# Minibinder variants against a Sphingobacterium 5'-nucleotidase C-terminal domain-containing protein

Target sequence, possibly a single domain of the protein: MNNSIVEDTAISNYINPYRTQLEAKMNEVIGISTENMIHNRNLPESLLSNFFVDAMMGIGRKIDPEVDFSMATKDGIRSNIKAGDITVGTIFEFMPFENLFVVLELKGSDVLRLADFIAESNGQPIGNAQILIKDKKLQDFKIAGKNIDPNKTYKLITYDFIANGGDHVRGLENPVKKTTSTQLVREGLIDYIQGISKSGKKIESKLDGRVKIIQ

Starting minibinder, 69 residues: MTVKQMFAYKFILEKKVETTKKGSKGYKRYKKAFKLYRKLFSDSSAKEDTPENLKLEKKLKKAFKKFLQ

Predicted starting complex, target first:
């Protein structure tokens, strides 16, 4: 636990001369959220998870215009984004990891194995895709409203931790092609939010039933 | 380690790597410290007090203390 670790005074003394610059950078406002985007692991879908994977679709299509869908994991989301100012610090708390974006080209059969994992875990964040789950079993999985052809390939935007099987993700082990970006997930999110703000818009998210659990 | 401390390590190491002559002993030292930083924060378990993470954090702090010399 972090709170069990005593802060080293030598390190604190070394950081202190930079404190004003660090605080200015951390507090830099990059956009405004219209809503409280709250992480709730017990729900199949949330405004925060949908925002994240929808942002990843936009970022991913700048890396490769043929990206079909996006995925993250609930465990990768580490803090909420409150209504009001979004700062650089907000995004560091949201995604504190040094993960890189990865585009995976996957056989449809492996996309269905990924969908089985998502069903077994009672839902994970997905963008431009829809899943129906019953009793932790896959009932349906669509990309852009279309069924999966096991013999076709699909391009997934995710990040290196997930692509390597992090958070127990299955189906990503044997991609037809793997392209690792030099762009950090955190950097891409900051740029994405800044781009929306430069266009005069605020950050929004929606629930649209993309991850649905039936009883 | 807090998110503010993480940001501080990242900010300082990036600045040092950028402003130090490539190929110098100082540059190599900062690059090594930056690799330790990136390894520590390479996965979602990075903030847990696992033996591996505590060891990496100790190495990072030790590498940083060399900047005081």
């Amino acid at each position: 636990m972090n709170n069990s670790i005593v802060e080293d005074t030598a390190i604190s003394n070394y950081i202190n001369p930079y404190r004003t610059q660090l605080e200015a950078k951390m507090n830099e406002v990059i956009g405004i959220s219209t809503e409280n985007m709250i992480h709730n692991r017990n729900l199949p879908e949330s405004l925060l998870s949908n925002f994240f994977v929808d942002a990843m679709m936009g970022i991913g299509r700048k890396i490769d215009p043929e990206v079909d869908f996006s995925m993250a994991t609930k465990d990768g989301i580490r803090s909420n984004i409150k209504a009001g100012d979004i700062t650089v610090g907000t995004i560091f708390e949201f995604m504190p990891f040094e993960n890189l974006f990865v585009v995976l080209e996957l056989k449809g059969s492996d996309v269905l194995r990924l969908a089985d994992f998502i069903a077994e875990s009672n839902g994970q964040p997905i963008g431009n895709a829809q899943i129906l789950i019953k009793d932790k079993k896959l009932q349906d999985f669509k990309i852009a409203g279309k069924n999966i052809d096991p013999n076709k390939t699909y391009k997934l935007i995710t990040y290196d931790f997930i692509a390597n099987g992090g958070d127990h993700v299955r189906g990503l082990e044997n991609p037809v092609k793997k392209t690792t970006s030099t762009q950090l997930v955190r950097e891409g999110l900051i740029d994405y939010i800044q781009g929306i703000s430069k266009s005069g818009k605020k950050i929004e998210s929606k629930l649209d039933g993309r991850v649905k659990i039936i009883q | 380690m807090t998110v503010k401390q993480m940001f501080a390590y990242k900010f300082i190491l990036e600045k040092k790597v950028e402003t130090t002559k490539k190929g110098s002993k100082g540059y190599k030292r900062y690059k090594k410290a930056f690799k330790l930083y990136r390894k520590l924060f390479s996965d979602s378990s990075a903030k847990e007090d696992t033996p591996e993470n505590l060891k990496l954090e100790k190495k990072l702090k030790k590498a940083f203390k060399k900047f005081l010399q």

The site had two main parts. Target Ile11, Tyr14, Ile15, Tyr18, Leu22 and Met26 formed a largely hydrophobic helical face, met by binder helices 1 and 3. Beside it, target Phe92, the Pro96 to Asn99 loop, Phe161 and Asp167 offered aromatic and polar groups to helix 1, helix 2 and the following binder loop. All structures and effects on binding described here came from computation, not experiment.

## F11S and I12F

Predicted binding was far weaker with F11S and I12F than for the starting design, which remained the current lead. In binder helix 1, Phe11 had rested against target Gln21 and Leu22, and Ile12 against target Tyr14, Ile15 and Tyr18. The variant could not be placed reliably. Serine may have covered too little surface, or phenylalanine may have crowded its neighbours.

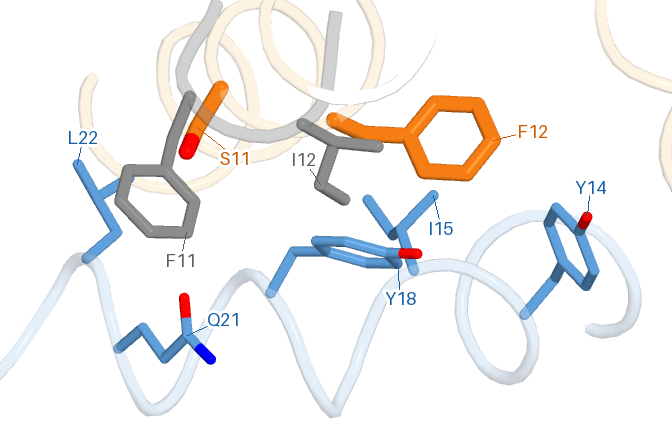
F11S and I12F, with old side chains in gray, new ones in orange, and target Tyr14, Ile15, Tyr18, Gln21 and Leu22 in blue. Throughout, dashed lines are the polar contacts of just the one model drawn; some don't hold up in repeat predictions, and the text doesn't count them.

## K16L and Y37N

The design with K16L and Y37N greatly underperformed the current lead in silico, leaving no trustworthy complex. Binder Lys16 had only grazed target Tyr14 and Tyr18, whereas Tyr37, in binder helix 2, had lain against target Glu98 and hydrogen-bonded to it. Asparagine's shorter reach was a plausible cause, though neither mutation was tested alone.

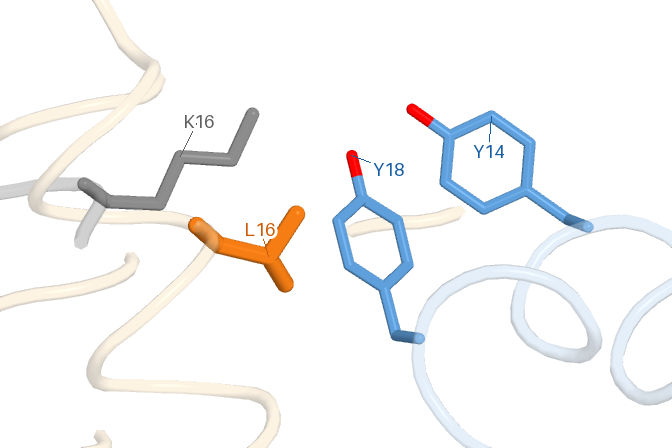
K16L beside target Tyr14 and Tyr18.

## I12L and R38Y

Together, I12L and R38Y were predicted to be neutral and were not kept. Binder Leu12 still met target Tyr14 and Ile15, but exchanged target Tyr18 for Ile11. In helix 2, where binder Arg38 had made only marginal contact, tyrosine leaned on target Glu98 and hydrogen-bonded to Asp160. Binder Phe64 lost target Tyr14, so gains and losses may have cancelled.

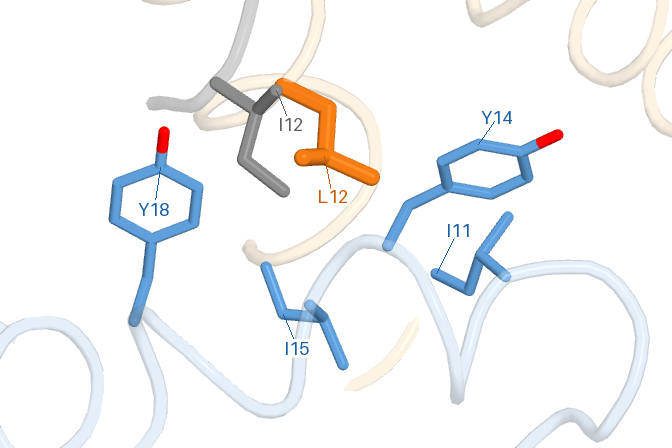
I12L among target Ile11, Tyr14, Ile15 and Tyr18.

## A8S and Y37G

A8S with Y37G had a strongly negative predicted effect, and no dependable binding mode emerged. Binder Ala8, in helix 1, had sat against target Ile15 and Leu22, a poor setting for a hydroxyl. Glycine at binder position 37 removed the side chain that engaged target Glu98 and may have loosened helix 2. Either mutation could have been responsible.

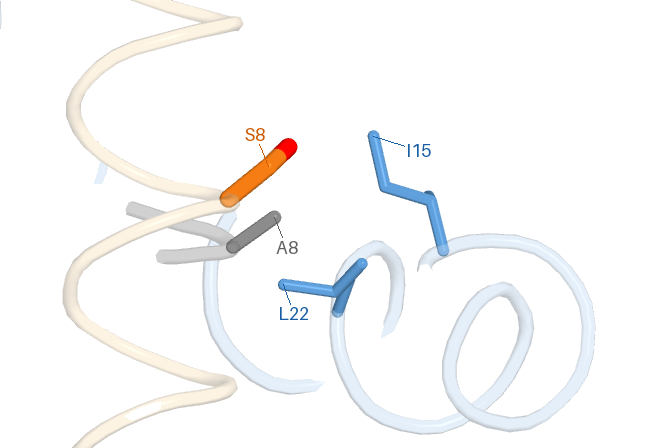
A8S facing target Ile15 and Leu22.

## M1Y and D43W

The modelled interaction hardly changed in strength with M1Y and D43W, so the current lead stayed. Binder position 1 had no lasting target contact as either residue. Binder loop residue Asp43 had touched target Phe161, but tryptophan found no stable partner. The binder shifted, its Val3 gaining target Pro96 and its Ser44 losing the hydrogen bond to target Asp167.

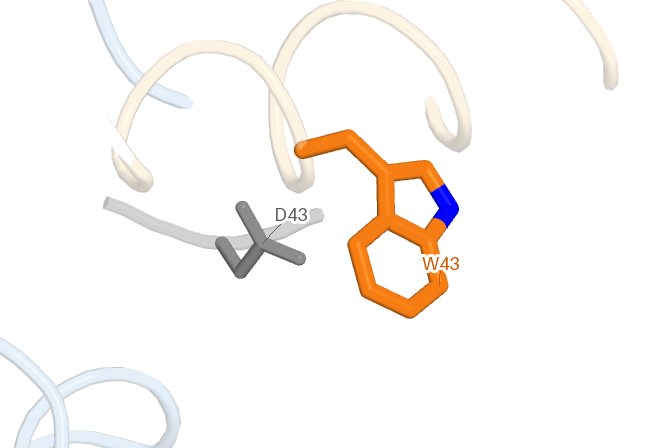
D43W, with the old binder laid onto the new pose and no target residue near enough to draw.

## I12E and F41Y

Combining I12E and F41Y was predicted to be highly deleterious, and the binder's position became uncertain. Glutamate brought a charge to the hydrophobic patch of target Tyr14, Ile15 and Tyr18, where burial would probably be costly. Binder Phe41, in helix 2, had bonded to target Glu98 backbone to backbone. Tyrosine could in principle do the same, but its effect was not isolated.

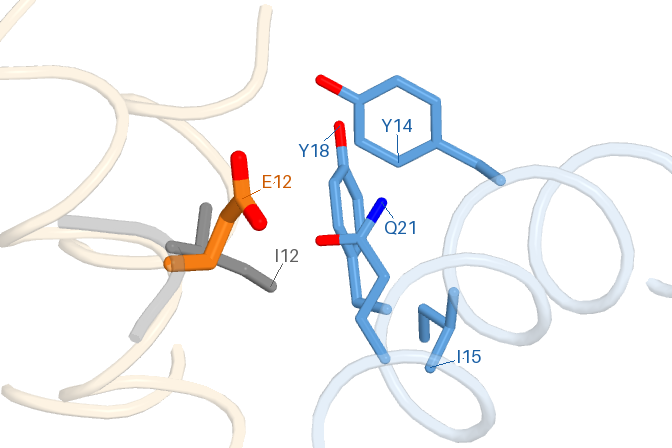
I12E with target Tyr14, Ile15, Tyr18 and Gln21.

## I12Q and Y37R

With I12Q and Y37R, the modelled interaction got much weaker. No credible complex was available to inspect. At binder position 12, a polar amide probably suited target Ile15 and the nearby tyrosines poorly. Arginine at binder position 37 offered a charge complementary to target Glu98, but gave up the ring that had lain against it.

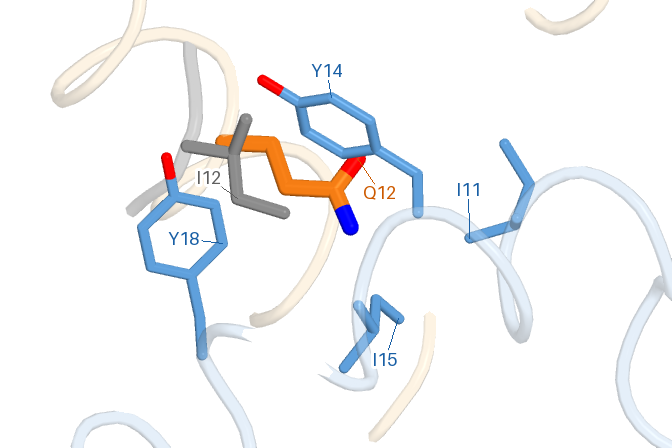
I12Q near target Ile11, Tyr14, Ile15 and Tyr18.

## F7G and Y9N

F7G and Y9N made predicted binding far weaker, with no convincing placement of the binder. In helix 1, binder Phe7 had bridged target Leu22, Lys25, Met26 and Phe92, while binder Tyr9 had covered target Ile11. Removing both rings probably sacrificed much buried surface, and glycine may also have destabilized the helix.

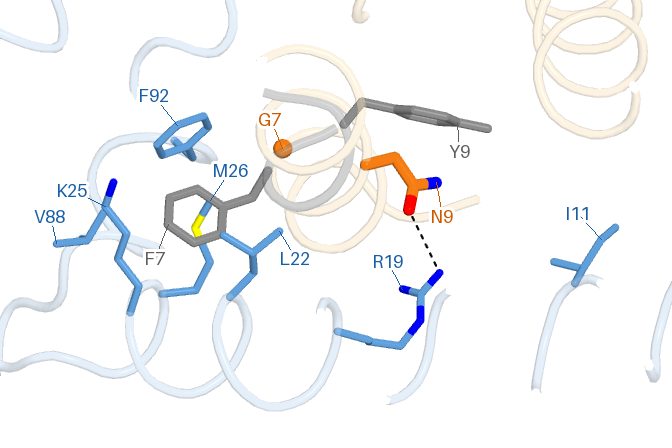
F7G and Y9N with target residues including Ile11, Leu22, Lys25, Met26 and Phe92.

## E57D

E57D was predicted to be neutral and was not carried forward. Neither glutamate nor aspartate at this position in binder helix 3 touched the target consistently, and the charge was conserved. Binder Ala46 and Lys65 lost contact with target Phe97 and Ile11, respectively, at no evident cost.

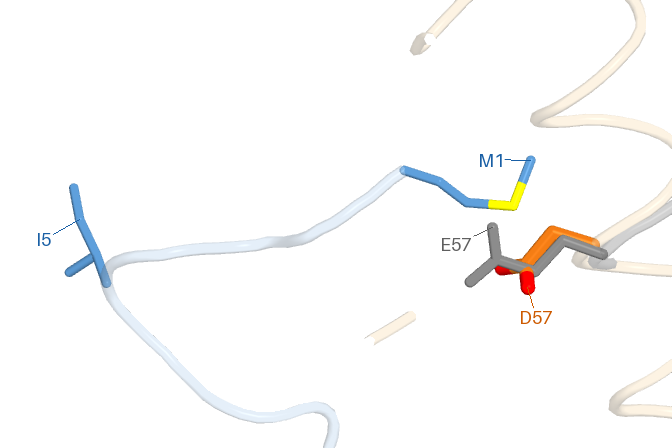
E57D with target Met1 and Ile5.

## Q5R and S42L

The design carrying Q5R and S42L roughly matched the current lead in silico and did not replace it. In binder helix 1, Gln5 had hydrogen-bonded to target Glu7, whereas arginine lay against target Ser4. At the end of binder helix 2, Ser42 had made a backbone hydrogen bond to target Asn99, while leucine only brushed that loop. Neither bond appeared essential.

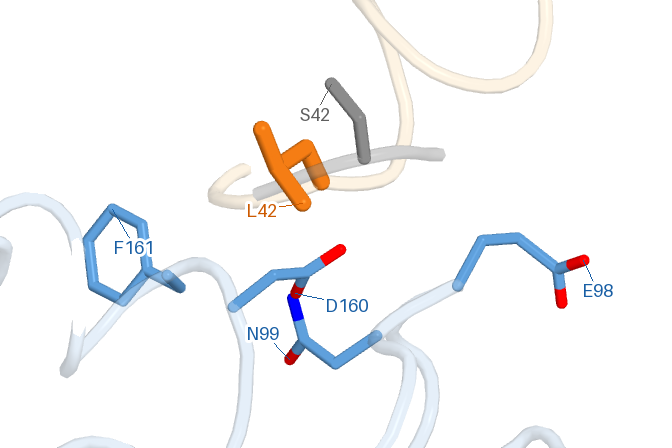
S42L beside target Glu98, Asn99, Asp160 and Phe161.

## F7M and A46M

Predicted binding was about the same after F7M and A46M, leaving the starting design as the current lead. Binder Met7 retained target Met26 and Phe92 but lost Leu22 and Lys25. In the binder loop, Met46 reached target Pro96 as well as Phe97, which alanine had already touched. That gain may have offset the reduced coverage from helix 1.

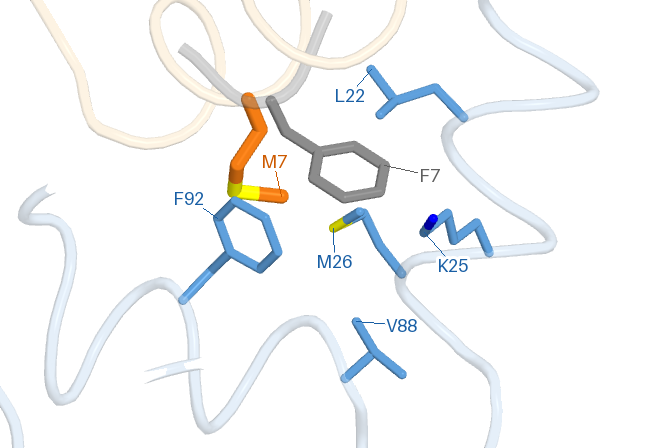
F7M among target Leu22, Lys25, Met26, Val88 and Phe92.

## S44H and L68M

S44H with L68M was predicted to be beneficial, and this design became the current lead. Binder loop residue Ser44 had touched target Phe97 and Phe161 and hydrogen-bonded to Asp167. Histidine preserved these contacts, extended to target Asp75, Gly76 and Tyr159, and added a backbone hydrogen bond to target Arg78. In helix 3, binder Met68 met target Ala10 and Tyr14, as leucine had. The contacts suggested that a polar ring filled the pocket better, though the mutations were not separated.

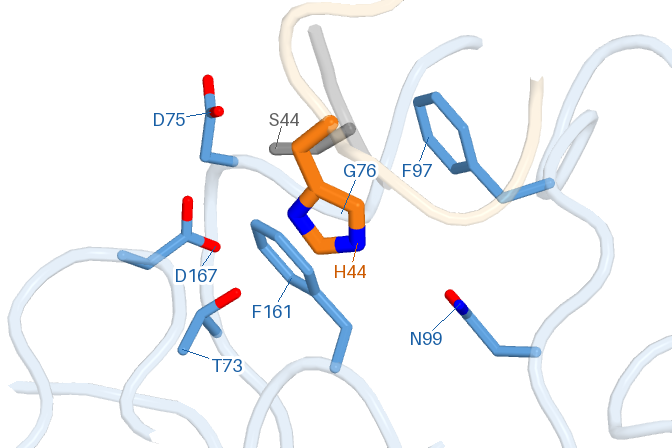
S44H surrounded by target residues including Asp75, Gly76, Phe97, Phe161 and Asp167.

## I12M

On the new lead, I12M had a negative predicted effect and was dropped. Binder Ile12 had contacted target Ile15 and Tyr18, whereas methionine met target Tyr14 and Tyr18. The binder moved, and its Val3 lost target Phe92 and Glu93. A long, flexible side chain may have seated helix 1 less well than a branched one.

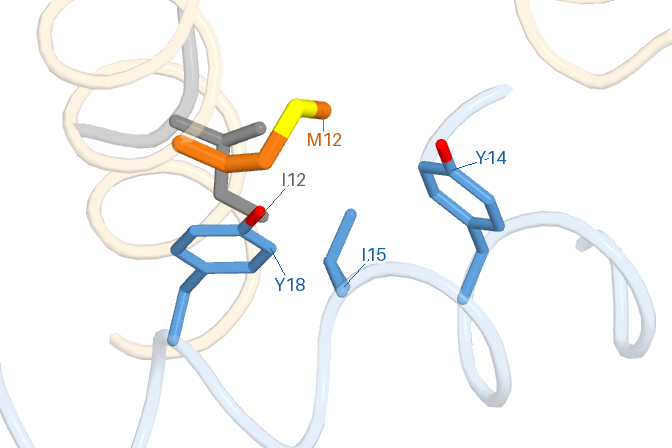
I12M against target Tyr14, Ile15 and Tyr18.

## K47F

The modelled interaction got much stronger with K47F, which joined the current lead. Binder loop residue Lys47 had made no persistent target contact, but phenylalanine settled onto target Pro96 and Phe97. Aromatic rings pair well with proline and with other rings, which probably explained the gain. Nearby, binder Val3 also reached target Pro96, and binder Tyr37 regained its hydrogen bond to target Glu98.

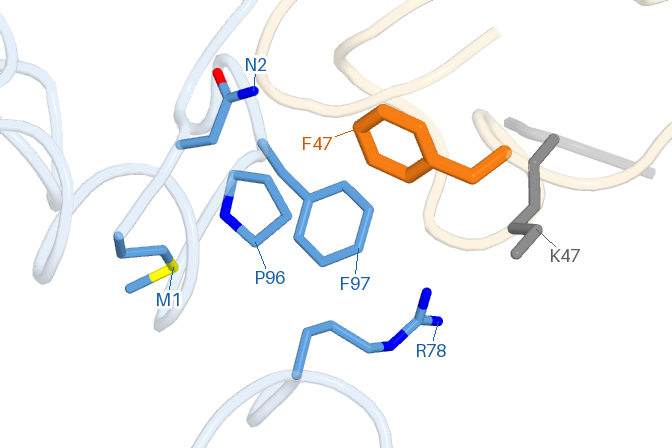
K47F with target residues including Arg78, Pro96 and Phe97.

## M6A and I12V

The design with M6A and I12V outperformed the current lead in silico and replaced it. In helix 1, binder Met6 had covered target Phe92 and Pro96, while alanine scarcely reached Phe92. Binder Val12 kept target Ile15 and Tyr18, and binder Phe64 gained target Ile15, although hydrogen bonds to target Glu98 were lost. Smaller side chains may have let the helices sit closer, but neither mutation could be credited alone.

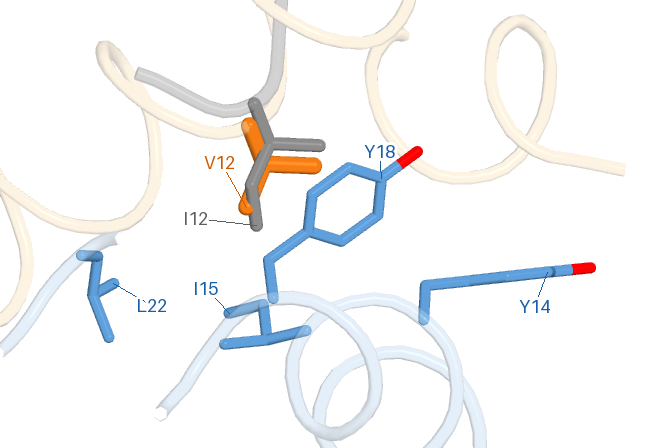
I12V near target Tyr14, Ile15, Tyr18 and Leu22.

## A6I

A6I was predicted to be deleterious and was not kept. Binder Ala6 had skimmed target Phe92, and isoleucine merely skimmed target Pro96. Binder Tyr37 and Ser42 recovered hydrogen bonds to target Glu98, while binder Arg38 lost its salt bridge to it. These contacts did not clearly explain the result.

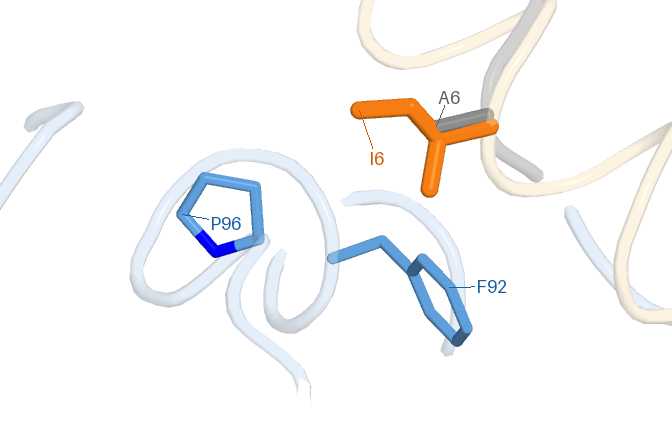
A6I beside target Phe92 and Pro96.

## The best design and what the target wants

The best design carried M6A, I12V, S44H, K47F and L68M. Its predicted binding was far stronger than that of the start, and its interface was modelled with confidence.

Final sequence: MTVKQAFAYKFVLEKKVETTKKGSKGYKRYKKAFKLYRKLFSDHSAFEDTPENLKLEKKLKKAFKKFMQ

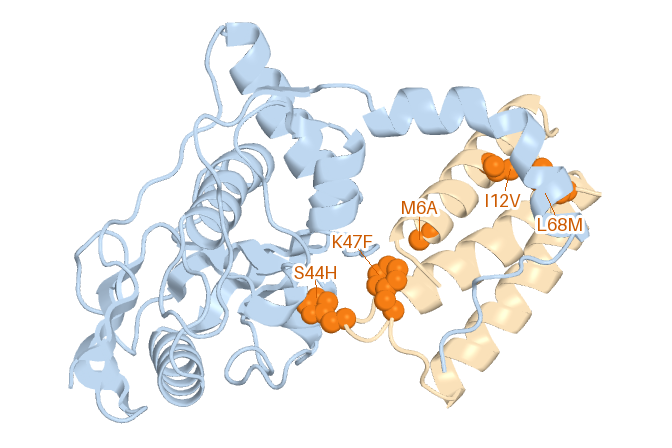
The whole final complex, with the target pale blue, the binder pale orange and side chains that differ from the start as orange spheres.

On the target's helical face, the predictions favored hydrophobic coverage from binder Phe7, Ala8, Tyr9, Phe11, Phe64 and Met68. At binder position 12 they favored a branched aliphatic residue: valine or isoleucine, with leucine tolerated in one pairing. At the target's loops, they favored an aromatic ring at binder position 47 over target Pro96 and Phe97, and probably histidine at binder position 44 near target Asp167. Binder Lys10, Tyr37 and Arg38 supplied positive charge and packing around target Glu98.

The predictions disfavored methionine at binder position 12, and isoleucine relative to alanine at position 6. Every design that put a polar, charged or aromatic residue at binder position 12, replaced binder Tyr37, or stripped the rings from binder positions 7 and 9 fared far worse in silico, although all of these involved paired mutations.